Interviewer: What is the target, and where does the binder sit?

Designer: The target is a bAvd-like domain-containing protein from Desulfovibrionaceae, possibly just one domain of it. The site is a largely helical surface with an adjoining loop, and a 66-residue minibinder lays two helices against it.

Interviewer: The target sequence is: MTESVEGGLILQQKWEDLSVYLFSCVLRDMPKNDRFTLGADIRATVWEVEAALVQLSLRAGNRWVLLNTVDVKAKVLLAMIRLGIRVGAIPEKRYEPIAARLVEIGKIVGGLKKTGGERPRR

The starting binder is: SELERRIEEQFAYIEELDDKMLAVIHKMMEAGGVTEETGQEFLSLPAQYKAAMAELARLQEELARQ

What are the comparisons based on?

Designer: Every verdict on binding comes from a computed assessment of a modelled structure, with nothing measured.

Interviewer: The first candidate is V34F, in the binder's loop, where valine rests against the target's S57 and L58. What happens?

Designer: It ranks far lower than the start, and no reliable bound arrangement emerges. That leaves no contacts to interpret, though the ring may simply be too bulky for this spot. Valine stays.

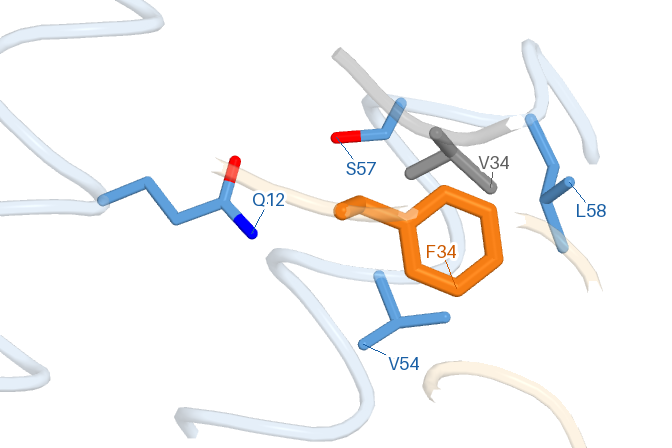
V34F near target Q12, V54, S57 and L58, with the old side chain gray, the new one orange and target residues blue. In every panel, a dashed line is a polar contact in that particular model; only those that persist from model to model count as bonds in the text.

Interviewer: How about L45E? That leucine, on the binder's second helix, lies against target W47.

Designer: Predicted affinity decreases. The glutamate finds no lasting partner, and the binder shifts, trading contacts along its first helix. A charged group is probably a poor substitute for leucine beside the broad tryptophan ring.

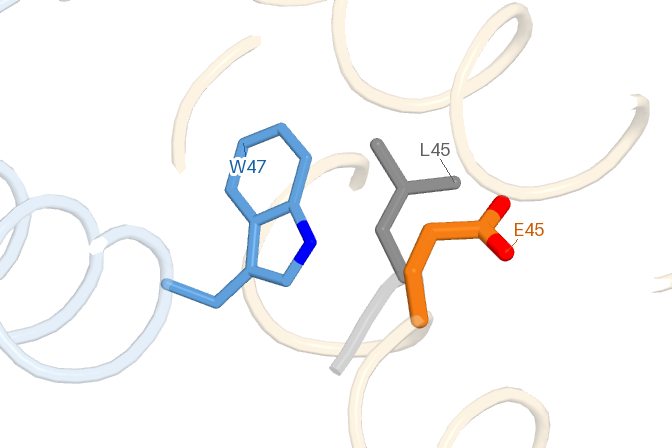
Binder mutation L45E beside target W47.

Interviewer: On the binder's first helix, E15 only grazes target R28 and R43. What does E15D do?

Designer: It underperforms in silico, even though the aspartate forms a salt bridge with target R43. The contacts don't explain the loss, a reminder that a new charge pair guarantees nothing.

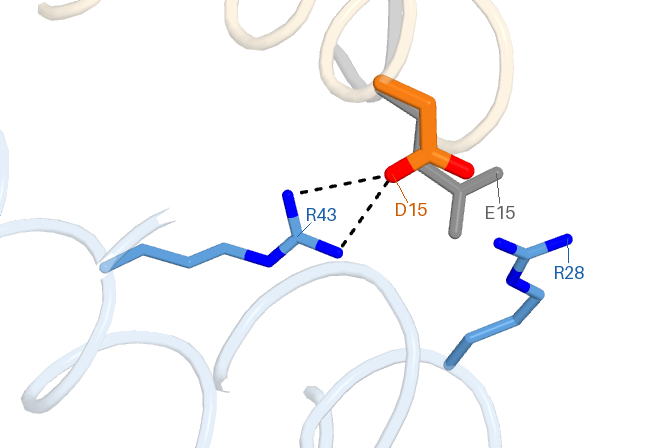
Binder mutation E15D with target R28 and R43.

Interviewer: Next door, binder I14 leans on target R43. How does I14E fare?

Designer: This candidate is a poorer predicted binder. The glutamate pairs with R43, but the binder moves: its L17 leaves target W47, and its M21 leaves target F23 and E50. The salt bridge and new packing elsewhere apparently fail to repay what is lost.

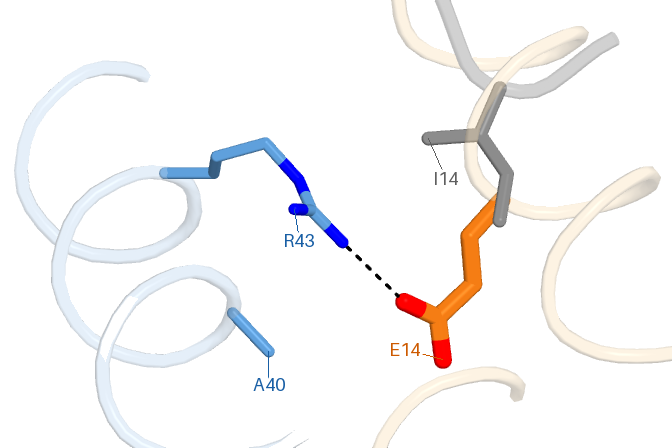
Binder mutation I14E with target A40 and R43.

Interviewer: Back at binder E15, on the fringe of target R28 and R43, what about E15L?

Designer: It ranks about level with the start, which remains the running best. Leucine makes no consistent target contact, and the binder settles differently around target W47. This suggests the charge at position 15 is dispensable.

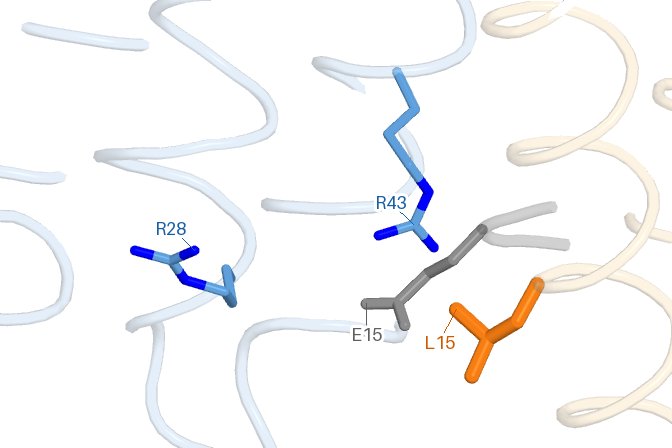
Binder mutation E15L with target R28 and R43.

Interviewer: F42, on the binder's second helix, touches target A51 and V54. What comes of adding a hydroxyl with F42Y?

Designer: Predicted affinity is essentially unchanged, so phenylalanine stays. Tyrosine keeps those neighbours, reaches target W47 and E50, and hydrogen-bonds to the W47 backbone. The binder also shifts, and its gains and losses may cancel.

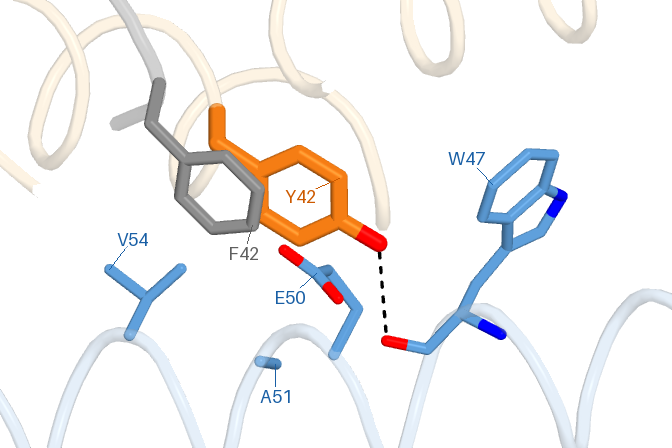
Binder mutation F42Y among target W47, E50, A51 and V54.

Interviewer: G33Y replaces a glycine in the binder's loop that just brushes target L9. And the result?

Designer: The mutation is predicted to weaken binding. Tyrosine hardly engages L9 either, while binder I14 loses target R43 and binder L22 loses target V20. The loop may need glycine's backbone freedom.

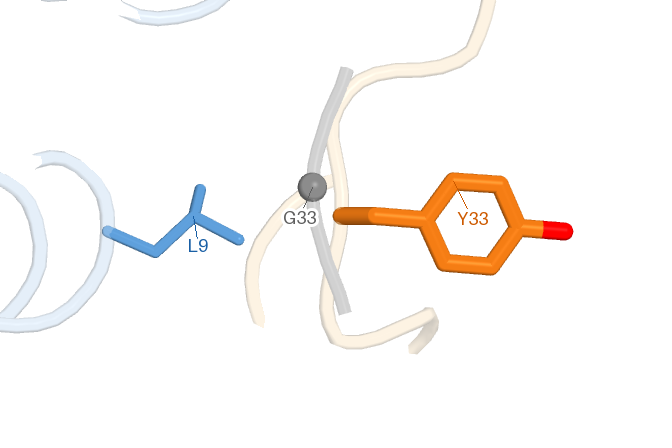
Binder mutation G33Y near target L9.

Interviewer: H26, on the binder's first helix, makes only glancing contact with target E16. How does H26Y compare?

Designer: It outperforms the start in silico and becomes the running best. Tyrosine settles against target V20, and the binder repositions. Its L22 and I25 gain target W47 and its V34 gains target V54, while its I14, L17 and M21 give up some packing. Covering the nonpolar valine plausibly helps, though the rearrangement may contribute too.

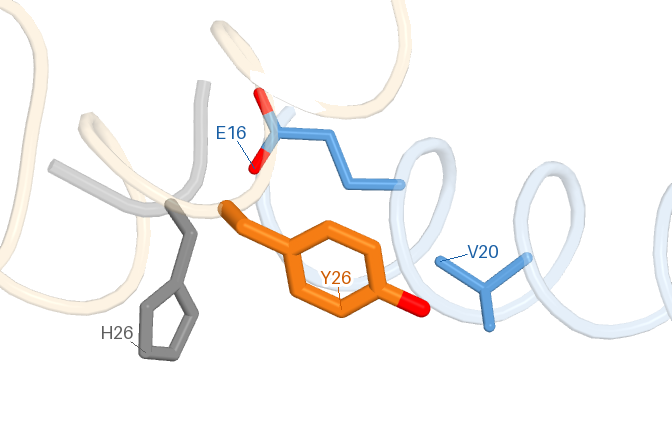
Binder mutation H26Y with target E16 and V20.

Interviewer: With Y26 in place, take F11K. That first-helix phenylalanine sits against target R35 and F36.

Designer: Predicted affinity increases, and F11K joins H26Y in the running best. Lysine still touches target F36, and binder M29 gains target E16. However, binder E8 loses its salt bridge to target K32, and binder Y49 loses target R43. Lysine may suit a partly exposed position, but the contacts offer no clear explanation.

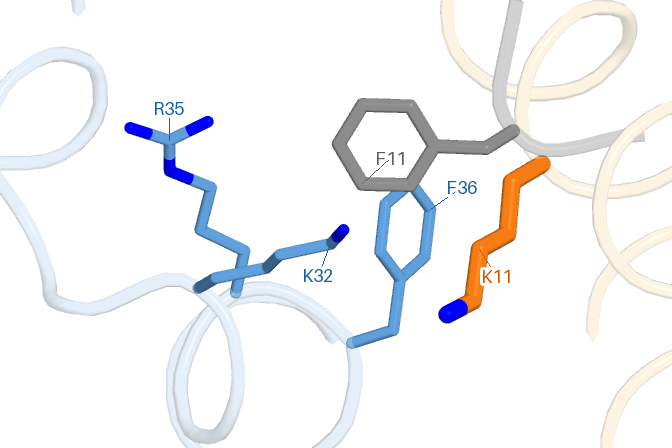
Binder mutation F11K with target K32, R35 and F36.

Interviewer: Binder L22, in the first helix, now nestles against target F23 and W47. What does L22V give?

Designer: A poorer predicted binder than the running best. Valine touches the same aromatic residues, but being shorter it probably fills the space less well. Its branching near the backbone is also less favorable in a helix.

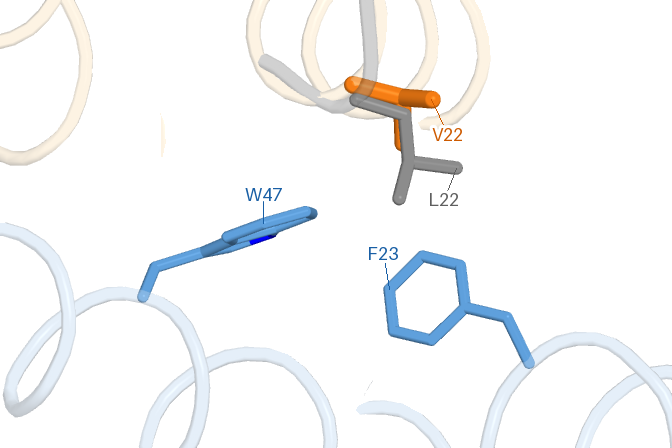
Binder mutation L22V with target F23 and W47.

Interviewer: In the running best, binder E15 lies against target F36. What about E15I?

Designer: The ranking hardly moves, and glutamate is retained. Isoleucine touches F36 as well, so the carbon portion of glutamate may already supply what that contact needs.

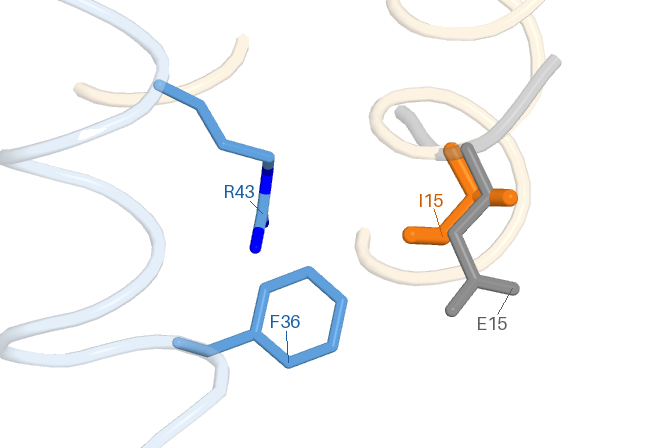
Binder mutation E15I with target F36 and R43.

Interviewer: I25, on the binder's first helix, meets target E16, W47 and E50. How does I25Y do?

Designer: Predicted affinity decreases sharply. Tyrosine hydrogen-bonds to target S19 and still touches W47 and E50, but binder Y26 comes away from target V20. The likely problem is that the large ring crowds a spot that isoleucine fits.

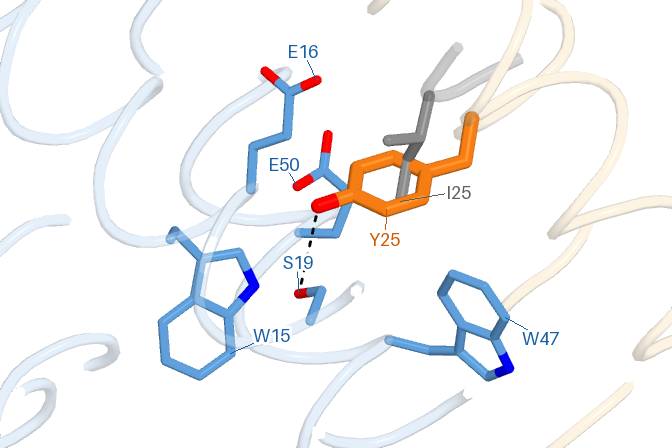
Binder mutation I25Y among target W15, E16, S19, W47 and E50.

Interviewer: And I25P, replacing the same isoleucine against target E16, W47 and E50?

Designer: It underperforms the running best by a wide margin in silico, with no trustworthy placement on the target. Proline lacks the backbone hydrogen that a helix uses for bonding, so it probably distorts the helix as well as removing isoleucine's packing.

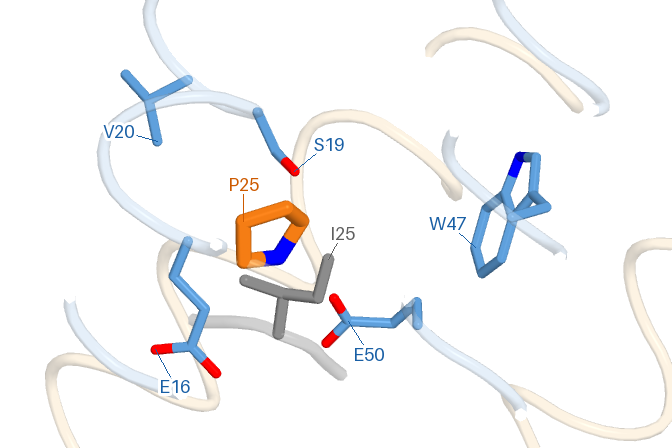
Binder mutation I25P with target E16, S19, V20, W47 and E50.

Interviewer: Binder Y26 covers target V20. Where does Y26D land?

Designer: It ranks lower, so tyrosine stays. Aspartate puts a negative charge close to target E16, and binder L22 and I25 lose target W47, although other contacts form. Charge repulsion and the missing ring are both plausible causes.

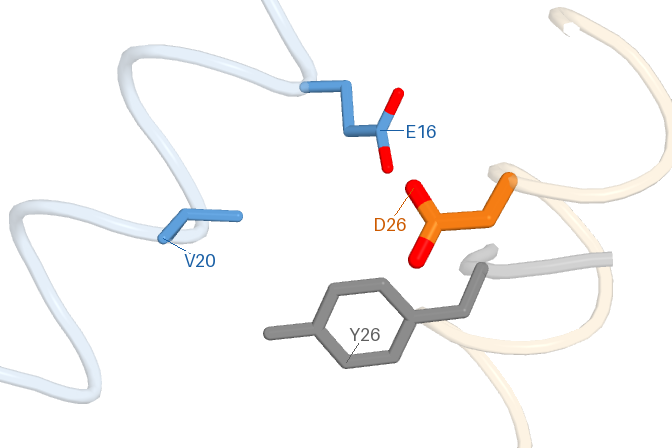
Binder mutation Y26D with target E16 and V20.

Interviewer: P46, in the binder's second helix, scarcely reaches target A51. What follows from P46Y?

Designer: It is predicted to strengthen binding and is carried forward. Tyrosine lies across target W47, E48 and A51. Binder Y49 gains a hydrogen bond to the backbone of target A44, while binder M53 loses target A40. The benefit could come from added packing, from removing a proline within a helix, or both.

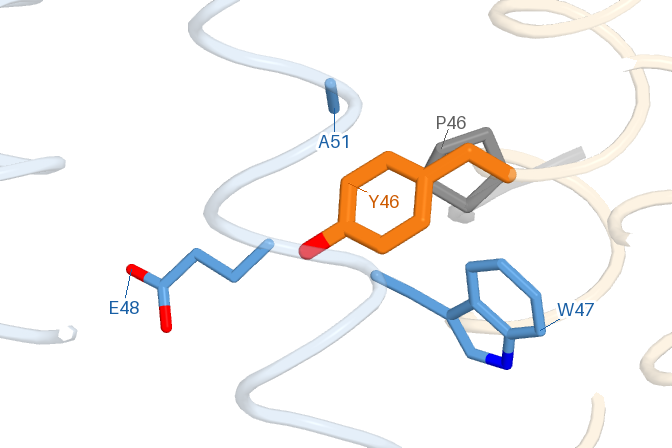
Binder mutation P46Y with target W47, E48 and A51.

Interviewer: In the binder's loop, V34 now touches target V54, S57 and L58. What does V34S change?

Designer: It is a comparable predicted binder, and the running best keeps valine. Serine hydrogen-bonds to target Q12 and S57, and binder M29 gains target V20, perhaps offsetting the lost packing. Alongside V34F, this suggests size matters more than polarity here.

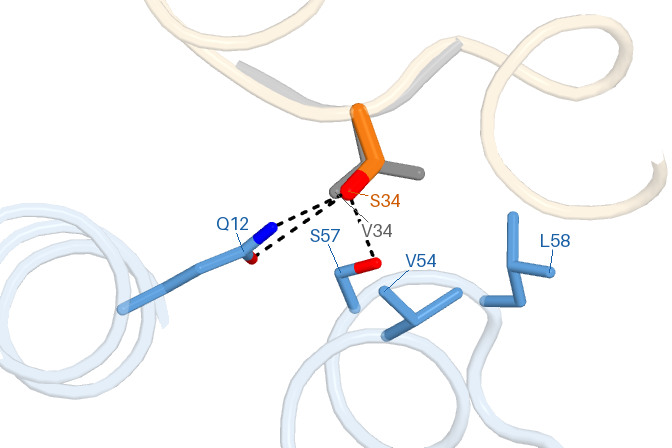
Binder mutation V34S with target Q12, V54, S57 and L58.

Interviewer: Which design is best overall?

Designer: The one carrying F11K, H26Y and P46Y. It ranks far higher than the start, and its interface is predicted with confidence.

Its sequence is: SELERRIEEQKAYIEELDDKMLAVIYKMMEAGGVTEETGQEFLSLYAQYKAAMAELARLQEELARQ

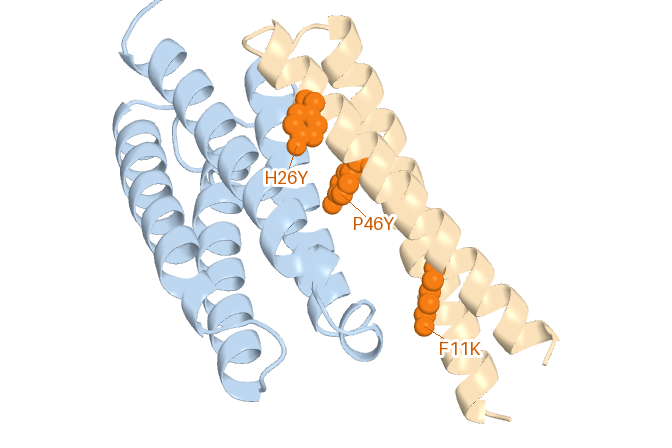
The final complex, with the target pale blue, the binder pale orange, and binder K11, Y26 and Y46 as orange spheres.

Interviewer: So what does this target want from a binder?

Designer: The predictions favor nonpolar and aromatic side chains around target W47, supplied by binder M21, L22, I25, F42, Y46 and Y49. Binder D18 adds a hydrogen bond to W47 and a salt bridge to target R43, though no mutation tests its importance. Toward one end, binder K11, I14, E15 and L56 gather around target F36.

Within the binder, they favor tyrosine at 26 to cover target V20, tyrosine over proline at 46, and lysine over phenylalanine at 11. Leucine suits 22, isoleucine suits 25, and the loop does best with glycine at 33 and something small at 34. Position 42 accepts phenylalanine or tyrosine, while 15 tolerates glutamate, leucine or isoleucine.

They disfavor bulky rings at binder positions 25, 33 and 34, proline at 25, valine at 22, glutamate at 14 or 45, and aspartate at 15 or 26. Avoid giving up well-fitted packing merely to add a salt bridge or hydrogen bond.